# Fitting a minibinder to the N-terminal face of OHCU decarboxylase

The target is 2-oxo-4-hydroxy-4-carboxy-5-ureidoimidazoline (OHCU) decarboxylase, from the Terrabacteria group of bacteria.

Target sequence: MPPTLEELFEGSTPLARRLAREGPYSSQHALIDRARVLVDALTEEEKIATLNAHPRIGEDPHRMSVRSRAEQGQEDALPELARLNAEYEDRFGFRFVVFVNRRPKSEIAAVLRQRLNRTRAEELEAGLRAIVDIAEDRSRG

Starting binder, 63 residues: RDRDRDRDRDRLYEEALLNLWPFQFWLLNGEPPDEEAFLRFKRRYGEVMRDNEVYQEYLALFQ

Predicted starting complex, target first:
């Protein structure tokens, strides 16, 4: 069963609502292409709300959507991830979002540590790009 | 009082739009209609979606 926009984008986020209002779309590709354009048009407040809808890496499985649980897999959370997520959010003011793409949590922790050294603007852009990459992956599968 | 009804109807329409993509996806890909999923959608959103083209196109598959 194909996902709803809420399932693609983790709820009734500002991005999902704009996409819904702009429909219909001529293809799955057109939907994703439009999402990539729209992330740049969101206000900072809308961008943050869109990011914060996604669960943290290592989040309690009972707090995640079915699709988020599948993407993170059954690997146990690393204690380090809770500290790194907290540090990231304290530094930037929004959640760390990455397209996991079947990578182990130890590798994701290394990515998170490196991204703590980047600018807030870079991270806002990287997180939103990841949200659309996740939606694209969900739409294929 | 009529404002409250209009606001609730507008909210339901926006909710319908968020849930419309699977039916549009099925139409675009020529996949078999999922009547059970559509009937659930129609029960909840059918009144607010009466003039929506994707909704009407999908509805026509069952007539």
């Amino acid at each position: 069963m194909p996902p709803t926009l809420e399932e693609l984008f983790e709820g009734s986020t500002p991005l999902a609502r704009r996409l819904a209002r702009e429909g219909p779309y001529s293809s799955q590709h057109a939907l994703i292409d439009r999402a990539r354009v729209l992330v740049d048009a969101l206000t900072e407040e809308e961008k943050i709300a869109t990011l914060n809808a996604h669960p943290r890496i290592g989040e309690d499985p009972h707090r995640m959507s079915v699709r988020s649980r599948a993407e993170q897999g059954q690997e146990d959370a690393l204690p380090e991830l809770a500290r790194l997520n907290a540090e990231y959010e304290d530094r930037f003011g929004f959640r760390f979002v990455v397209f996991v793409n079947r990578r182990p949590k130890s590798e994701i922790a290394a990515v998170l540590r490196q991204r703590l050294n980047r600018t807030r603007a870079e991270e806002l852009e990287a997180g939103l790009r990841a949200i659309v990459d996740i939606a694209e992956d969900r739409s294929r599968g | 009082r009529d404002r409250d009804r209009d606001r609730d109807r507008d909210r339901l329409y926006e909710e319908a739009l968020l849930n419309l993509w699977p039916f549009q996806f099925w139409l675009l890909n020529g996949e078999p209609p999922d009547e059970e999923a559509f009937l659930r959608f129609k029960r909840r959103y059918g009144e607010v979606m009466r003039d929506n083209e994707v909704y009407q196109e999908y509805l026509a598959l069952f007539q």

The site combines the target's N-terminal tail (Met1 to Thr4), a helical surface including Leu5, Ala16, Ala20 and Arg21, and a loop from Pro24 to Ser27. The binder meets it mainly with its first helix. All structures and changes in binding here are computed, not measured.

## The helical surface and its neighboring loops

The first mutant is p.Leu18Ile + p.Gln24Ser, and its predicted binding falls far below that of the starting design. Binder Leu18 originally lies against target Glu6, Ser12, Ala16 and Ala20, with a backbone-to-backbone hydrogen bond to Leu5. Binder Gln24 rests on target Pro24 and Tyr25 and hydrogen-bonds to the Tyr25 backbone. The mutant has no reliable placement. Isoleucine's earlier branch could fit poorly, or serine could be too short.

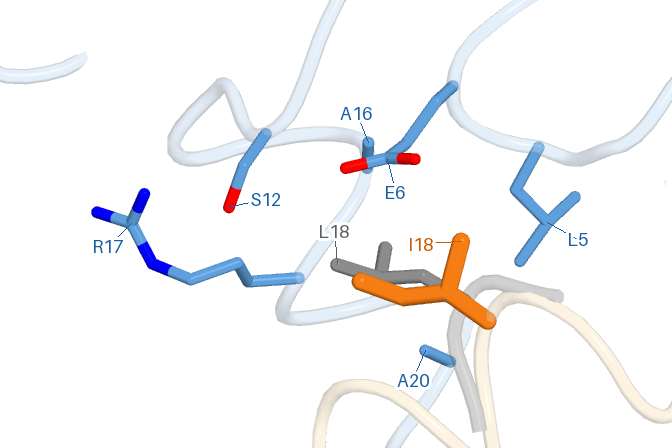
The p.Leu18Ile substitution, overlaid on the earlier pose near target Leu5, Ala16 and Ala20, with the old side chain gray, the new one orange and target residues blue. These views use one predicted model apiece and draw its polar contacts as dashes; the description keeps to bonds found in a majority of the models.

Next, p.Leu17Ile + p.Leu18Phe seems to hurt predicted binding badly. Both binder leucines normally touch target Ala20, and with them replaced, the model cannot settle on a complex. Staying hydrophobic is apparently not enough, so side-chain shape may matter on this alanine-lined surface.

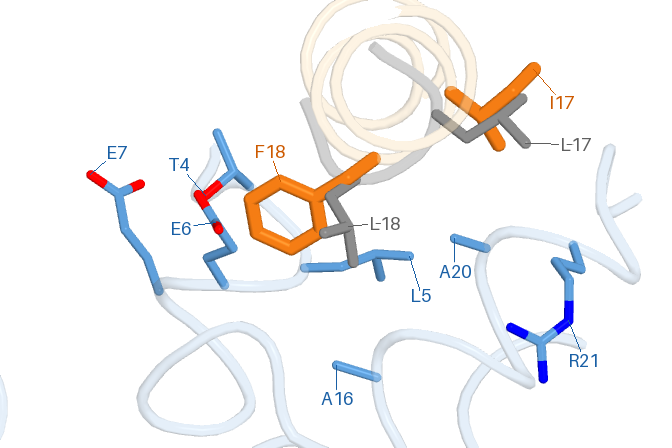
The p.Leu17Ile + p.Leu18Phe pair, overlaid on the earlier pose near target Leu5, Ala16 and Ala20.

With p.Asn19Asp + p.Phe25Pro, the binder is expected to bind far more weakly. Binder Asn19 sits against target Thr4, and Phe25 against target Pro2, but the mutant's position is uncertain. Proline removes an aromatic ring and can disrupt a helix, while aspartate brings negative charge near target Glu6. Either could be responsible.

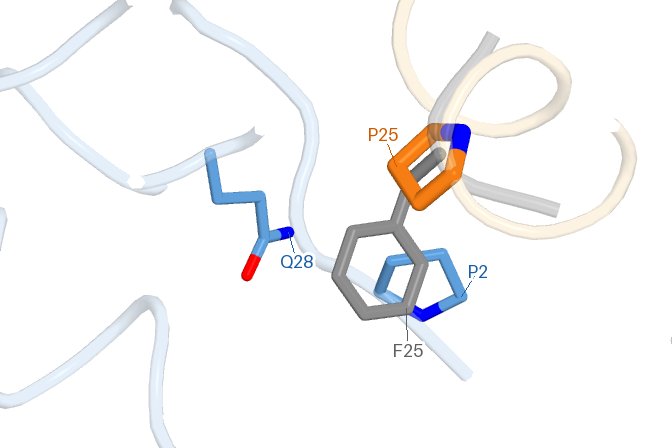
The p.Phe25Pro substitution beside target Pro2 and Gln28.

Under p.Leu18Arg + p.Gln24Phe, the modelled complex seems much more loosely bound, and no trustworthy arrangement emerges. Arginine puts a long, charged chain where leucine covered the target's alanines. Phenylalanine has no polar group to offer the backbone of target Tyr25.

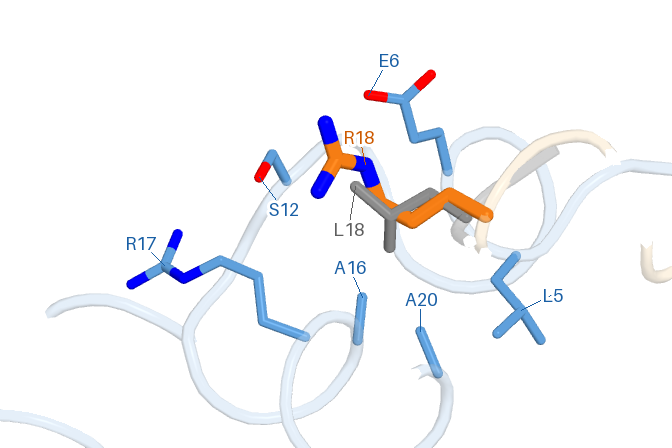
The p.Leu18Arg substitution, overlaid on the earlier pose near target Glu6, Ala16 and Ala20.

The p.Leu17Phe + p.Leu28Phe mutant performs far worse than the starting design in the predictions. The leucines it replaces touch target Ala20 and Ser26, respectively. Larger, stiffer rings might crowd these spots, although without a dependable structure that remains a guess.

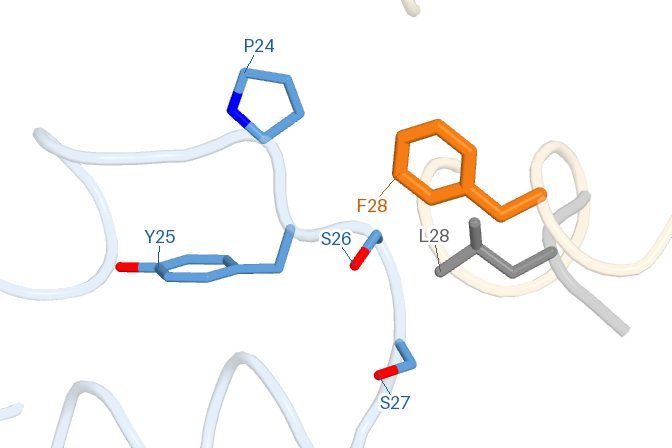
The p.Leu28Phe substitution beside the target loop from Pro24 to Ser27.

For p.Glu14Lys + p.Ala37Glu, the result is a large predicted loss. Binder Glu14 only grazes target Arg21, and Ala37, in the second helix, touches target Met1. The mutant cannot be placed with confidence. Lysine may be repelled by the arginine, and glutamate may be a poor neighbor for the greasy methionine.

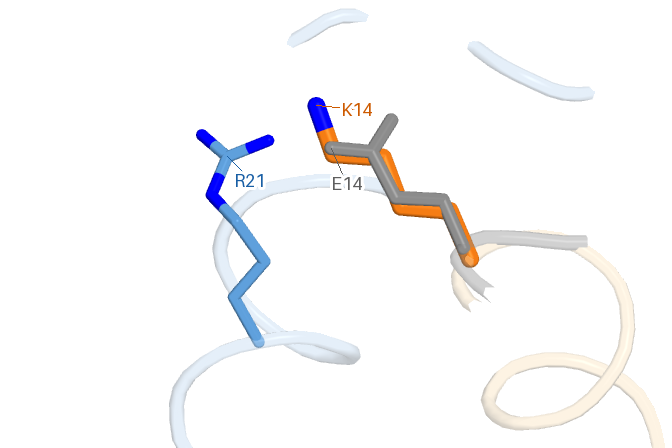
The p.Glu14Lys substitution, overlaid on the earlier pose near target Arg21.

The pair p.Leu18Glu + p.Leu28Phe looks very damaging to predicted binding, and it too leaves the pose unresolved. Glutamate would bring a negative charge close to target Glu6 and onto the alanine surface. However, Phe28 has already appeared in another much weaker mutant and could contribute. The starting design remains the best design so far.

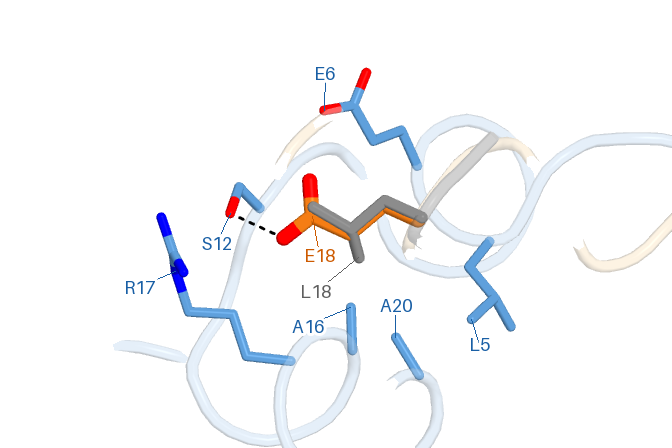
The p.Leu18Glu substitution among target Glu6, Ser12, Ala16 and Ala20.

With p.Gln24Asn + p.Leu28Ile, the binder is predicted to bind more strongly. Asn24, one carbon shorter than glutamine, keeps the hydrogen bond to the target's Tyr25 backbone and the contact with Pro24, but no longer leans on Tyr25. Binder Trp21 now does that instead. Ile28 reaches target Ser27 as well as Ser26, and binder Leu17 picks up target Arg21. Together, the substitutions appear to seat the helix more snugly, and both are carried forward.

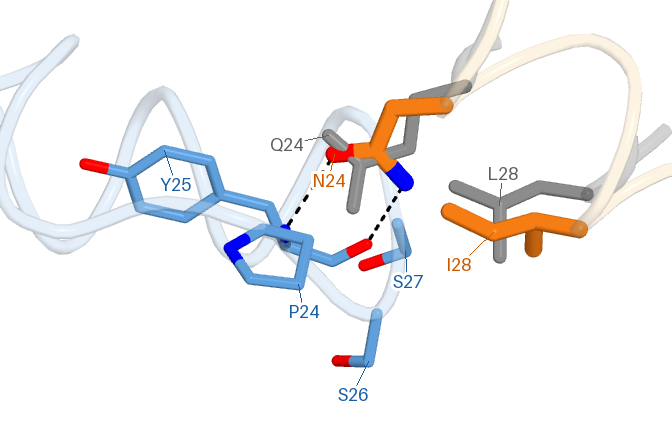
The p.Gln24Asn + p.Leu28Ile pair beside target Pro24, Tyr25, Ser26 and Ser27.

## The arginine edge and the Tyr25 backbone

After p.Glu14Met + p.Gln56Arg, the modelled complex seems more tightly bound than the best design so far. Going in, binder Glu14 touches target Arg17 and forms a salt bridge with Arg21. Methionine gives up that bridge and lies against both arginines, plausibly along their hydrocarbon stems, while binder Leu17 loses touch with Arg21. Position 56 has no lasting target contact before or after, but its contribution cannot be excluded. Both substitutions stay.

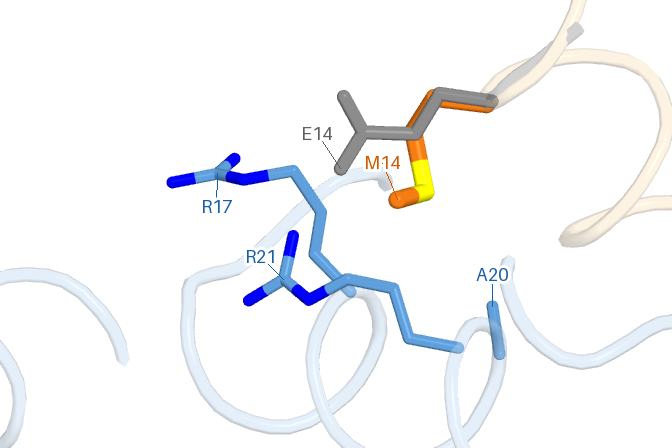
The p.Glu14Met substitution near target Arg17, Ala20 and Arg21.

The p.Asn24Gln + p.Glu53Pro mutant fares far worse in prediction than the best design so far, with no convincing bound structure. Restoring glutamine lengthens the side chain that hydrogen-bonds to target Tyr25. Binder Glu53 makes no consistent target contact, but a proline there could distort the third helix, whose Val54 touches target Pro24.

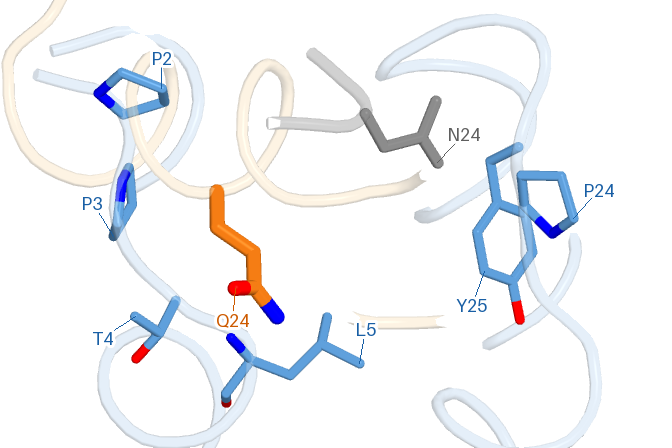
The p.Asn24Gln substitution, overlaid on the earlier pose near target Pro24 and Tyr25.

Combining p.Asn24Gln + p.Phe25Leu gives a steep drop in computed binding. The binder adopts a different pose, in which Gln24 loses both target Pro24 and the Tyr25 hydrogen bond. Where binder Phe25 lay against target Pro2 and Gln28, Leu25 meets Ser12 instead. The aromatic ring may help hold the original orientation, though its effect is not isolated.

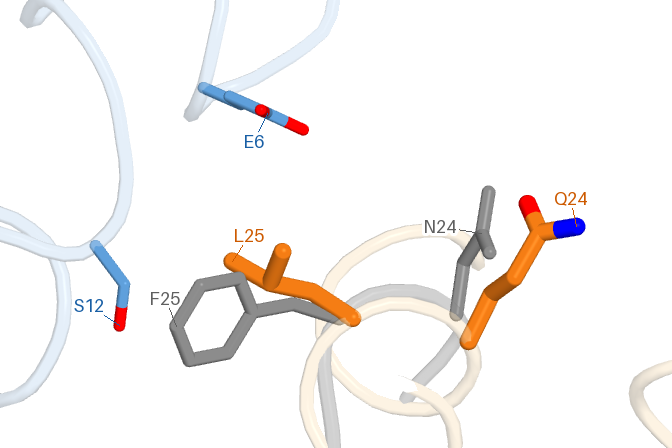
The p.Asn24Gln + p.Phe25Leu pair near target Glu6 and Ser12, with the old binder laid onto the new pose.

Trying p.Asn24Gln + p.Ala37Ile seems to weaken predicted binding greatly. The pose shifts, and Gln24 leaves the target loop to merely brush Thr4. Binder Ala37 had skimmed target Met1, whereas Ile37 lands on Arg21, and binder Ile28 loses Ser26. Glutamine did make the Tyr25 hydrogen bond in the starting design, so any problem with it probably depends on the surrounding residues.

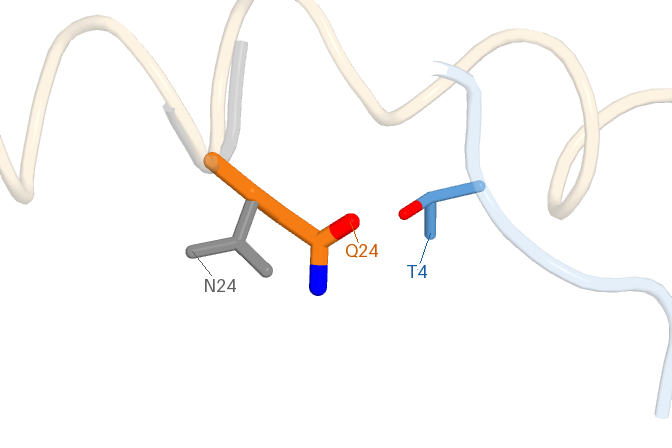
The p.Asn24Gln substitution near target Thr4, with the old binder laid onto the new pose.

## Along the N-terminal tail

The binder carrying p.Asn19Gln + p.Asp34His is expected to bind more strongly than the best design so far. Binder Asn19 had been touching target Thr4 and hydrogen-bonding to Glu6, and Gln19 keeps only the Thr4 contact. Position 34, in a binder loop, stays clear of steady contact either way. The contacts do not explain the gain, although glutamine generally suits a helix better than asparagine. This becomes the new best design so far.

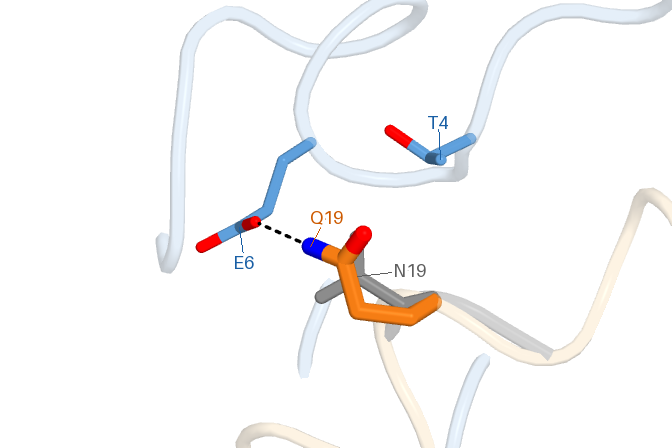
The p.Asn19Gln substitution beside target Thr4 and Glu6.

With p.Gln19Tyr + p.Asn24Met, the predicted complex seems far looser and has no well-defined geometry. Tyrosine adds a bulky ring beside target Thr4. Methionine removes the amide facing the target's Tyr25 backbone, which would probably cost that hydrogen bond.

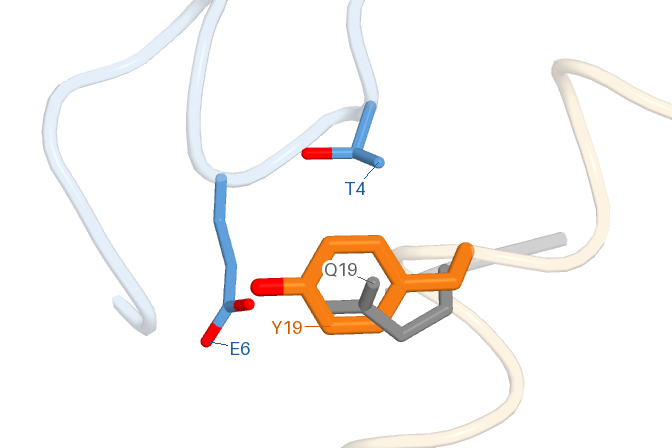
The p.Gln19Tyr substitution, overlaid on the earlier pose near target Thr4 and Glu6.

The p.Met14Glu + p.Phe25Tyr mutant is predicted to perform on par with the best design so far, which stays in place. Glu14 regains the salt bridge to target Arg21 but lacks methionine's contact with Arg17. Binder Tyr25 touches target Pro2 and Gln28 just as phenylalanine does. Both substitutions look tolerated, unless their effects cancel, which cautions against crediting methionine alone for the earlier gain.

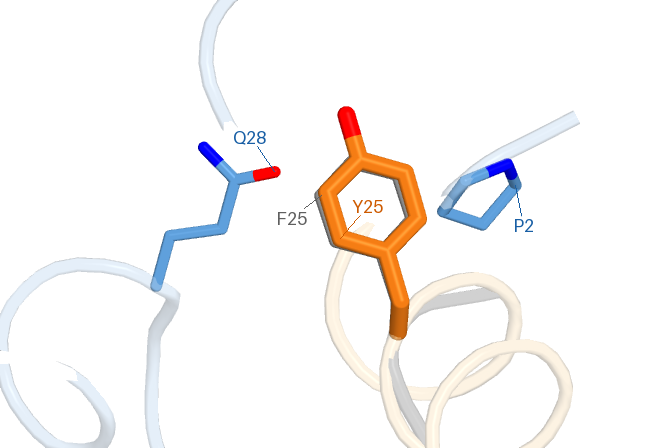
The p.Phe25Tyr substitution beside target Pro2 and Gln28.

For p.Met14Asp + p.Trp26Tyr, the computed result is a loss relative to the best design so far. Asp14 also bridges to target Arg21 and gives up Arg17, while Tyr26 keeps tryptophan's contacts with target Met1 and Pro2. Since glutamate makes the same trade without an evident penalty, the cause may be aspartate's shorter reach and poorer fit in helices, or tyrosine's smaller ring.

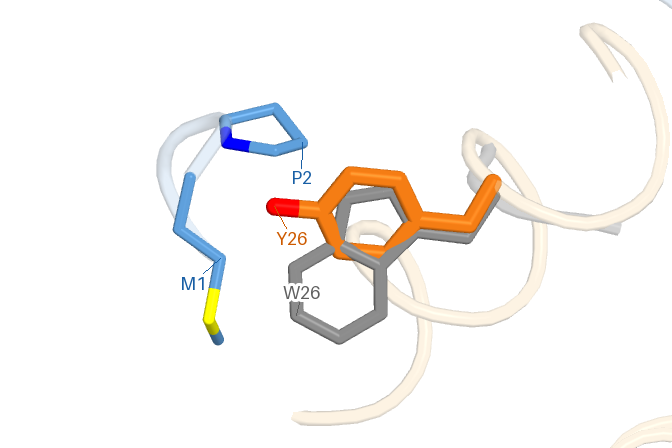
The p.Trp26Tyr substitution beside target Met1 and Pro2.

The pair p.Pro22Asn + p.Asn24Gln seems to cut predicted binding sharply, leaving no credible pose. Binder Pro22 nestles against target Pro2 and Thr4, and asparagine replaces its rigid, nonpolar ring with a polar amide. Restoring Gln24 has accompanied a large loss each time, but always with another substitution, so the blame cannot be divided.

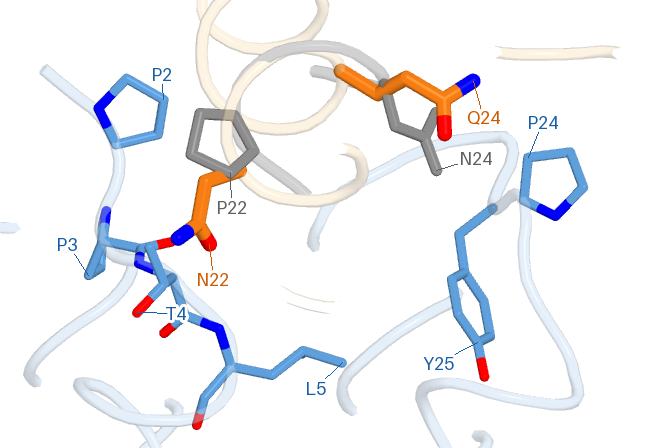
The p.Pro22Asn + p.Asn24Gln pair, overlaid on the earlier pose near target Pro2, Thr4, Pro24 and Tyr25.

## The whole interface

The best design overall carries p.Glu14Met + p.Asn19Gln + p.Gln24Asn + p.Leu28Ile + p.Asp34His + p.Gln56Arg. It is predicted to bind far better than the starting design, with a confidently modelled interface.

Final sequence: RDRDRDRDRDRLYMEALLQLWPFNFWLINGEPPHEEAFLRFKRRYGEVMRDNEVYREYLALFQ

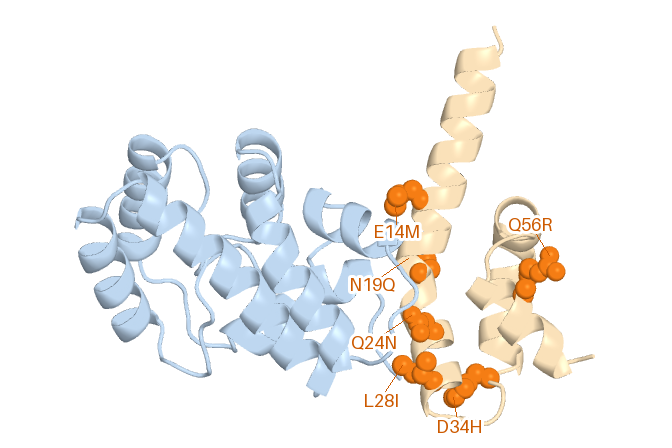
The final complex, with the target pale blue, the binder pale orange and side chains that differ from the start shown as orange spheres.

The predictions favor a mostly nonpolar first helix with a well-placed amide. Binder Leu17 covers target Ala20 and Arg21, while Leu18 spans Glu6, Ser12, Ala16 and Ala20 and bonds to the Leu5 backbone. Binder Trp21, never substituted, lies against target Leu5, Tyr25, Gln28 and Leu31. At the target loop, the favored pairing is Asn24, hydrogen-bonded to the Tyr25 backbone, with Ile28 against the serines, and binder Val54 adds support at Pro24.

Along the target's tail, the predictions favor rings: binder Pro22, phenylalanine or tyrosine at 25, and Trp26, with Gln19 beside target Thr4. Facing the target's arginines, position 14 appears to accept methionine or glutamate.

Because every substitution came with a partner, the warnings are tentative. The predictions argue against replacing Leu17 or Leu18, changing Asn24 once Ile28 is present, placing phenylalanine at 28 or lysine at 14, enlarging Ala37, and introducing new prolines into the binder's helices.